Target, a pentapeptide repeat-containing protein: MDTDTVRHIDDPLYEKLRSENMAAFNAAKAKQSQLPSFAHGDFRGLDLRGMDAQGLDLSHAYFRGADLRGIDFSDTQMEGASIAGAKISGCFFPHHLHADEIVISLNHGTRMRYSTRK

Starting nanobody, numbered sequentially along its chain: QWQLVESGGGLVQAGGSLRLSCTASGFTLRDYIMGWYRQTAGNEREWVALILRSGRTIYADSVKGRFTISRDNAKNTVYLQMNSLKPEDTAVYYCTAERIGRGYGAKTYWGQGTPVTVSS

All structures and binding outcomes here are computed, not measured.

Problem. How does L52W, in the nanobody's CDR2, compare with the starting template?

Solution. Computed binding goes down sharply. Leu52 rests against target Asp100 and Glu101, whereas the tryptophan design has no reliable placement. The large ring probably cannot fit so near the target's helix.

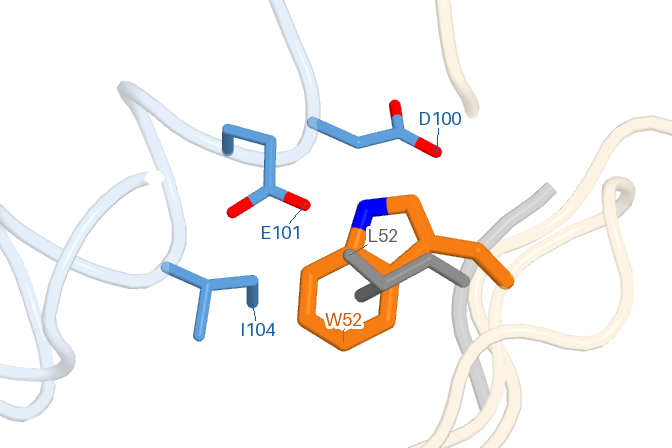
L52W overlaid on the template's pose near target Asp100, Glu101 and Ile104, with the old side chain gray, the new orange and target residues blue. In every panel, a dashed line is a polar contact in that particular model; the description keeps to bonds found in a majority of the models.

Problem. What does I33L do in CDR1?

Solution. It gives a far poorer predicted binder. Ile33 touches target Asp100 and Ile104, but with leucine the binding arrangement is uncertain. Since the two side chains are isomers, the branch position apparently matters.

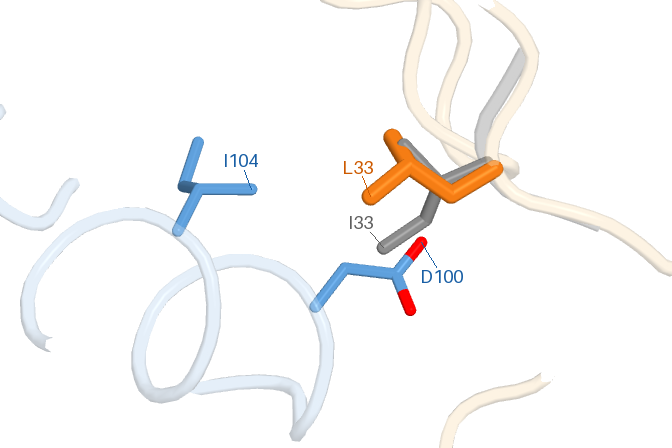
I33L beside target Asp100 and Ile104.

Problem. How does G105E, in CDR3, fare?

Solution. Computed binding goes up, and this design becomes the template. Neither glycine nor glutamate makes steady contact with the target here, so contacts do not explain the gain.

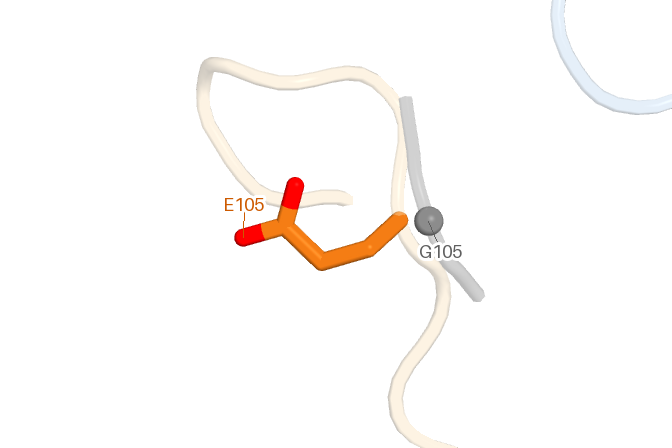
G105E, with no target residue close enough to draw.

Problem. What comes of placing aromatics in CDR1 and CDR3 with I33Y+A106W?

Solution. The design is a much poorer predicted binder. In the template, Ile33 meets target Asp100 and Ile104, while binder Ala106 grazes target Val103. With both rings, no convincing complex emerges. Either could crowd the helix.

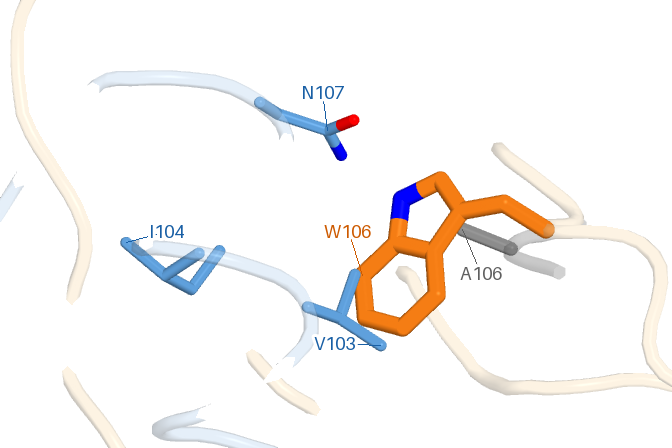
A106W overlaid on the template's pose near target Val103, Ile104 and Asn107.

Problem. What is the effect of Y104I in CDR3?

Solution. Computed binding goes down steeply. Tyr104 lies against a hydrophobic patch of target Ile88, Phe93, Ala99, Ile102 and Val103, and the isoleucine design cannot be placed reliably. Though nonpolar, isoleucine may be too short to span this patch.

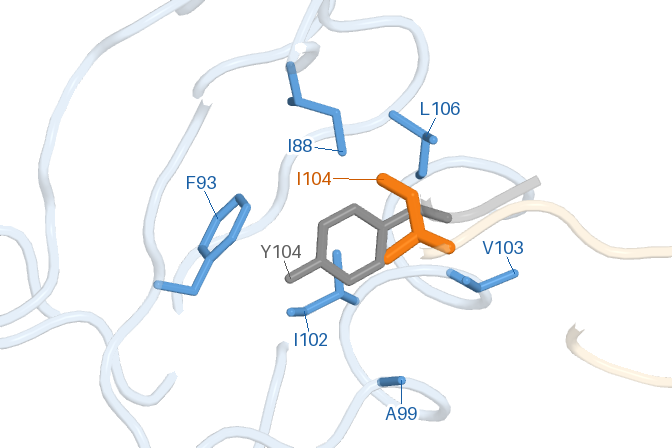
Y104I among target Ile88, Phe93, Ala99, Ile102 and Val103.

Problem. R56L+I100R removes an arginine from CDR2 and adds one to CDR3. What follows?

Solution. This is a far poorer predicted binder, with no dependable pose. The template's Arg56 contacts target Glu101 and Arg113, forming a salt bridge to Glu101, and hydrogen-bonds to the backbone of target Arg111. Leucine's side chain can make neither bond. Binder Ile100 touches target Val103, an unlikely partner for a charge, so either substitution could be responsible.

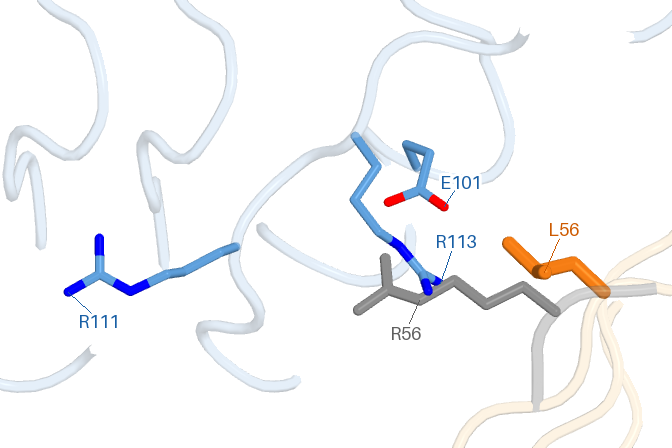
R56L near target Glu101, Arg111 and Arg113.

Problem. How does the template respond to R53P in CDR2?

Solution. Computed binding goes down. Arg53 holds target Asp100 through packing, a salt bridge and a backbone hydrogen bond. Proline, lacking both charge and a backbone NH, only brushes it. Contact with target Ile104 also passes from binder Ile33 and Leu50 to binder Ile58.

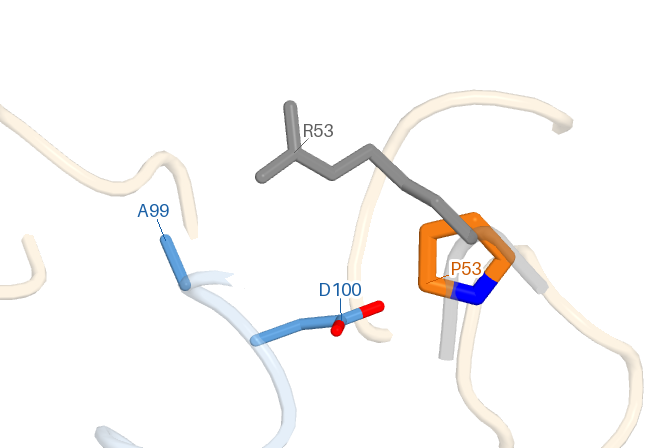
R53P beside target Ala99 and Asp100.

Problem. What happens with I33W+Y104K?

Solution. Computed binding goes down a long way. No trustworthy pose remains to compare with the template's packing at Ile33 and Tyr104. Tryptophan may crowd the target helix, and lysine's charge may suit the hydrophobic patch badly, but the effects cannot be separated.

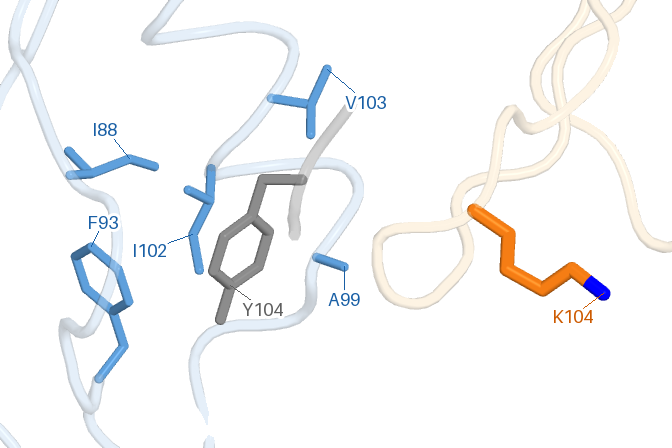
Y104K overlaid on the template's pose near target Ile88, Phe93 and Ile102.

Problem. How does L29V+A106V, in CDR1 and CDR3, compare?

Solution. It is a better predicted binder and becomes the template. Binder Val106 packs against target Val103, which alanine scarcely reached, while position 29 has no steady target contact before or after. Target Ile104 now meets binder Ile58 instead of Ile33 and Leu50. The added nonpolar packing plausibly helps, though neither substitution is tested alone.

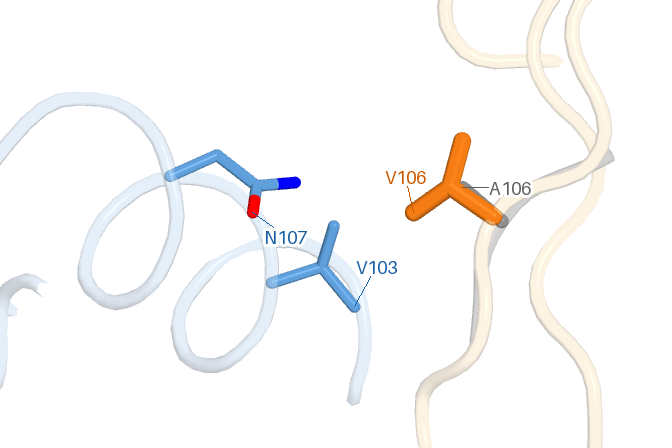
A106V beside target Val103 and Asn107.

Problem. What does reversing a charge with R56E do?

Solution. It makes a much poorer predicted binder. Glu56 forms a salt bridge with target Arg113, formerly a like-charged neighbour, but loses arginine's bonds to target Glu101 and the Arg111 backbone. Those seem to outweigh both the new bridge and the contacts that framework Tyr37 and Trp47 gain with target His108 and Thr110.

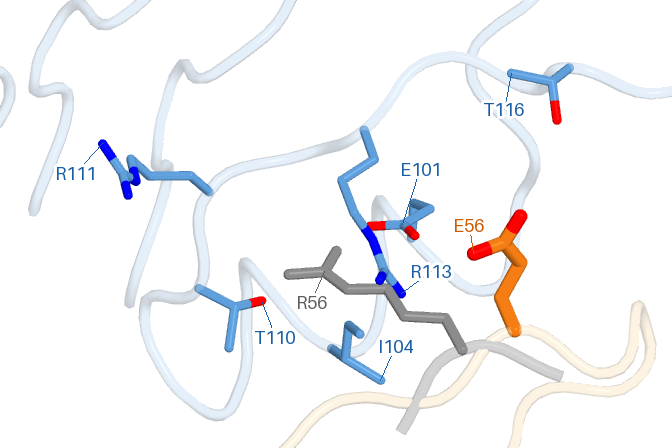
R56E near target Glu101, Arg111 and Arg113.

Problem. How does exchanging aromatics with Y104W turn out?

Solution. Computed binding is about unchanged, and the template keeps tyrosine. Tryptophan covers the same target residues, Ile88, Phe93, Ala99, Ile102 and Val103. Taken with Y104I, this suggests that a broad ring matters more than tyrosine's hydroxyl.

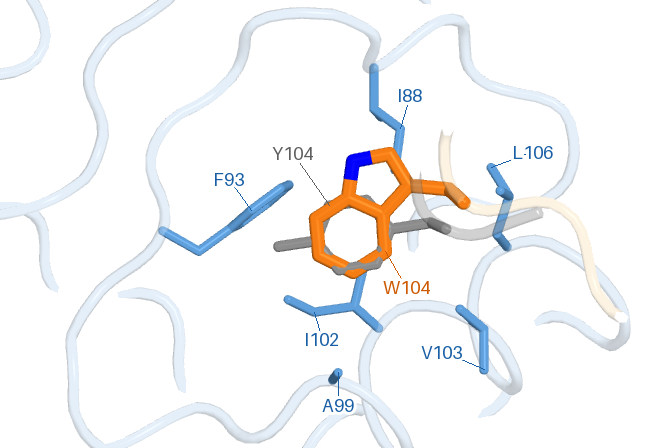
Y104W among target Ile88, Phe93, Ala99, Ile102 and Val103.

Problem. What is the result of R56Y?

Solution. Computed binding goes down heavily. Tyr56 still leans on target Arg113, but the links to target Glu101 and Arg111 disappear. Packing alone apparently cannot replace arginine's polar bonds.

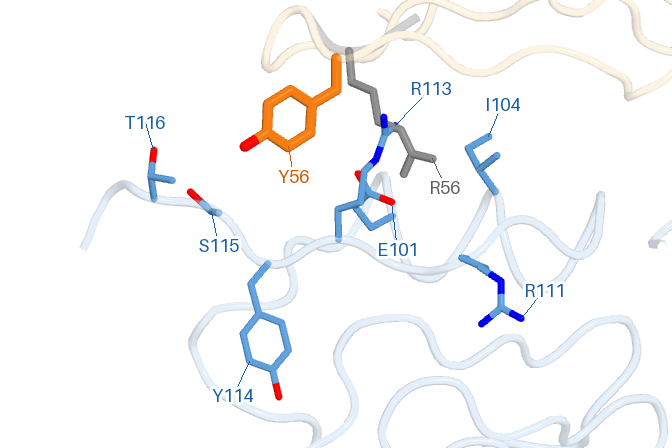
R56Y near target Glu101, Arg111 and Arg113.

Problem. And what about R53Y?

Solution. The design is a poorer predicted binder. Tyr53 retains the packing and backbone hydrogen bond with target Asp100, but not the salt bridge. Proline loses that bridge too, which points to a role for the positive charge.

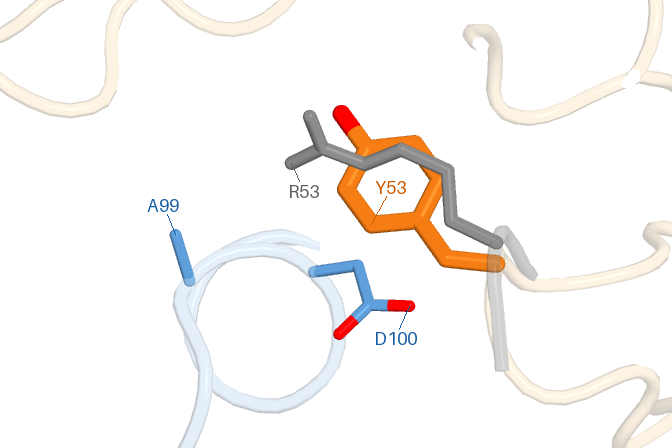
R53Y beside target Ala99 and Asp100.

Problem. How does the combination R56Y+I100L perform?

Solution. It is a far poorer predicted binder. Tyr56 again touches only target Arg113, and binder Leu100 trades target Asp100 for Ile102. The pose shifts, with binder Tyr104 losing target Ala99 and Ile102 and gaining Cys91. R56Y alone is already very costly, so leucine's own effect is unclear.

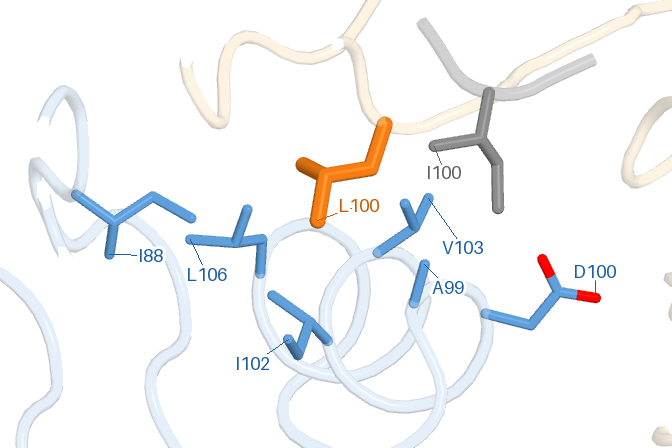
I100L near target Ala99, Asp100, Ile102 and Val103.

Problem. What does moving a side-chain branch with L52I do?

Solution. Computed binding goes up, making this the template. Leu52 in the preceding template touches target Asp100 and Ile104; isoleucine keeps both and adds Glu101. Binder Ile58 also gains target His108. Branching nearer the backbone seems to fit this helix face more snugly without adding bulk.

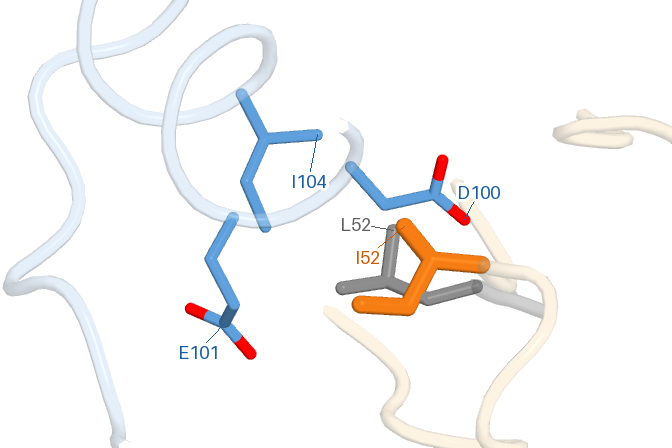
L52I beside target Asp100, Glu101 and Ile104.

Problem. Where does I58L+Y104M, in CDR2 and CDR3, stand?

Solution. It is a poorer predicted binder. Leu58 keeps target His108 and Thr110 but loses Ile104. Binder Met104 reaches target Ile88, Ala99 and Ile102 but misses Phe93 and Val103. Reduced packing at either site could account for the decline.

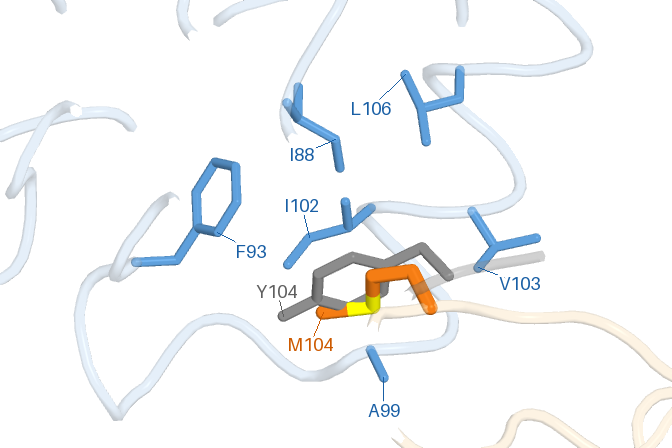
Y104M among target Ile88, Phe93, Ala99, Ile102 and Val103.

Problem. What happens when R56S introduces a small polar side chain?

Solution. Computed binding goes down greatly. Serine just grazes target Arg113 and appears too short to reproduce arginine's bonds to target Glu101 and Arg111. New contacts from binder Tyr37 and Trp47 do not compensate.

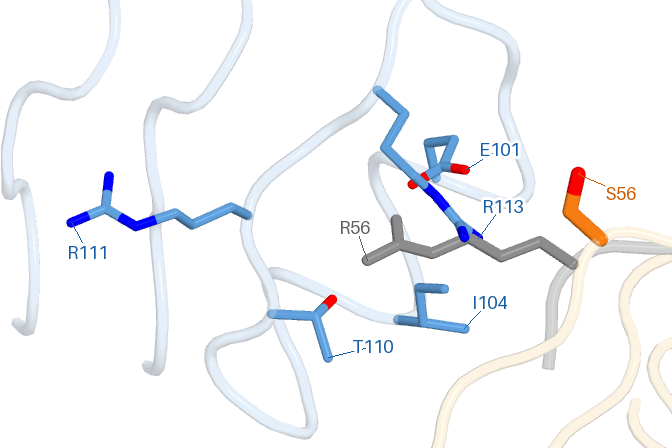
R56S near target Glu101, Arg111 and Arg113.

Problem. How does R53N+R56D fare?

Solution. The result is a much poorer predicted binder. The template's arginines pair with target Asp100 and Glu101, and without them the model settles on no clear complex. Losing both positive charges while adding a negative one probably suits this acidic stretch badly.

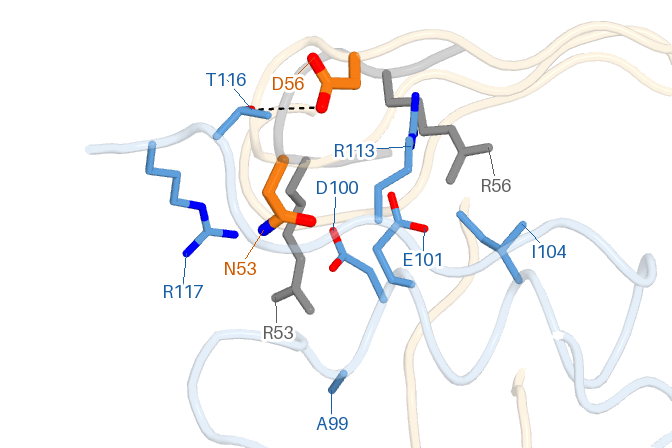
R53N+R56D near target Asp100, Glu101 and Arg113.

Problem. What does I52K+Y104M yield?

Solution. Computed binding goes down sharply. The template packs Ile52 against the target helix and Tyr104 against the hydrophobic patch, but this design's placement is uncertain. Lysine may fit poorly despite the nearby acids, and methionine may cover less of the patch; neither is isolated here.

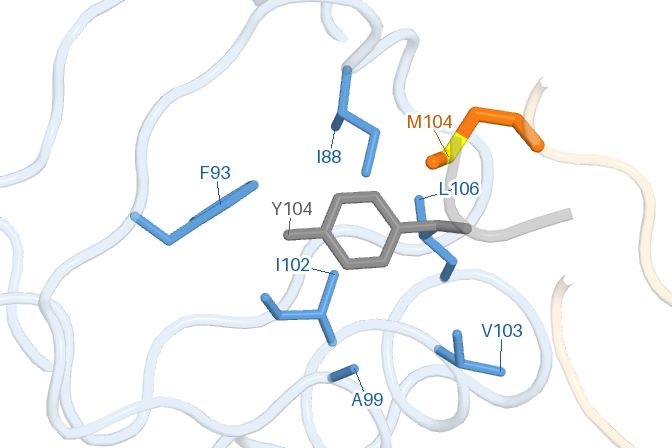
Y104M overlaid on the template's pose near target Ile88, Phe93 and Val103.

The best design carries L29V+L52I+G105E+A106V. It is a far better predicted binder than the starting nanobody, and its interface is modelled with confidence.

Final sequence: QWQLVESGGGLVQAGGSLRLSCTASGFTVRDYIMGWYRQTAGNEREWVALIIRSGRTIYADSVKGRFTISRDNAKNTVYLQMNSLKPEDTAVYYCTAERIGRGYEVKTYWGQGTPVTVSS

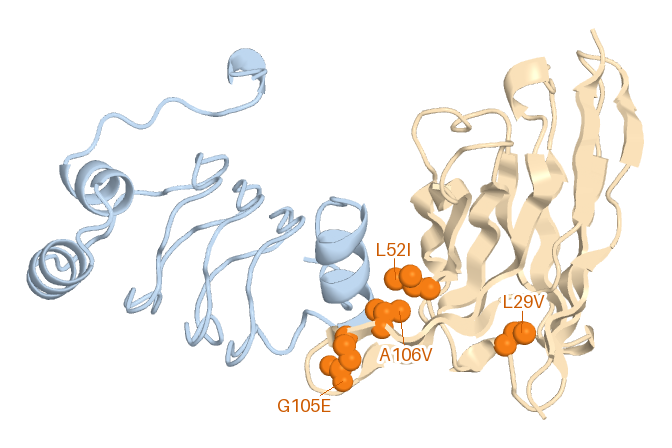
The final complex, target pale blue and binder pale orange, with side chains that differ from the start as orange spheres.

For this target, the predictions favor a binder that matches both the acidic and the nonpolar parts of the helix running from Ala99 to His108. On the acidic side, they favor arginine at binder positions 53 and 56, paired with target Asp100 and Glu101. Binder Arg56, which also reaches the target's Arg111 backbone, is the costlier to replace, despite the like charge of target Arg113 nearby.

On the nonpolar side, they favor a broad aromatic, tyrosine or tryptophan, at binder position 104 to cover the patch around target Phe93 and Ile102. Branched aliphatic side chains supply much of the remaining packing. Isoleucine at binder positions 33 and 52 has direct support, while Ile58, Ile100 and Val106 are judged only through paired substitutions. Glutamate at binder position 105 is favored without any steady target contact.

The predictions argue against removing either arginine, putting bulky rings at binder positions 33 or 52, and giving up the ring at 104. Even leucine and isoleucine should not be assumed interchangeable against this helix.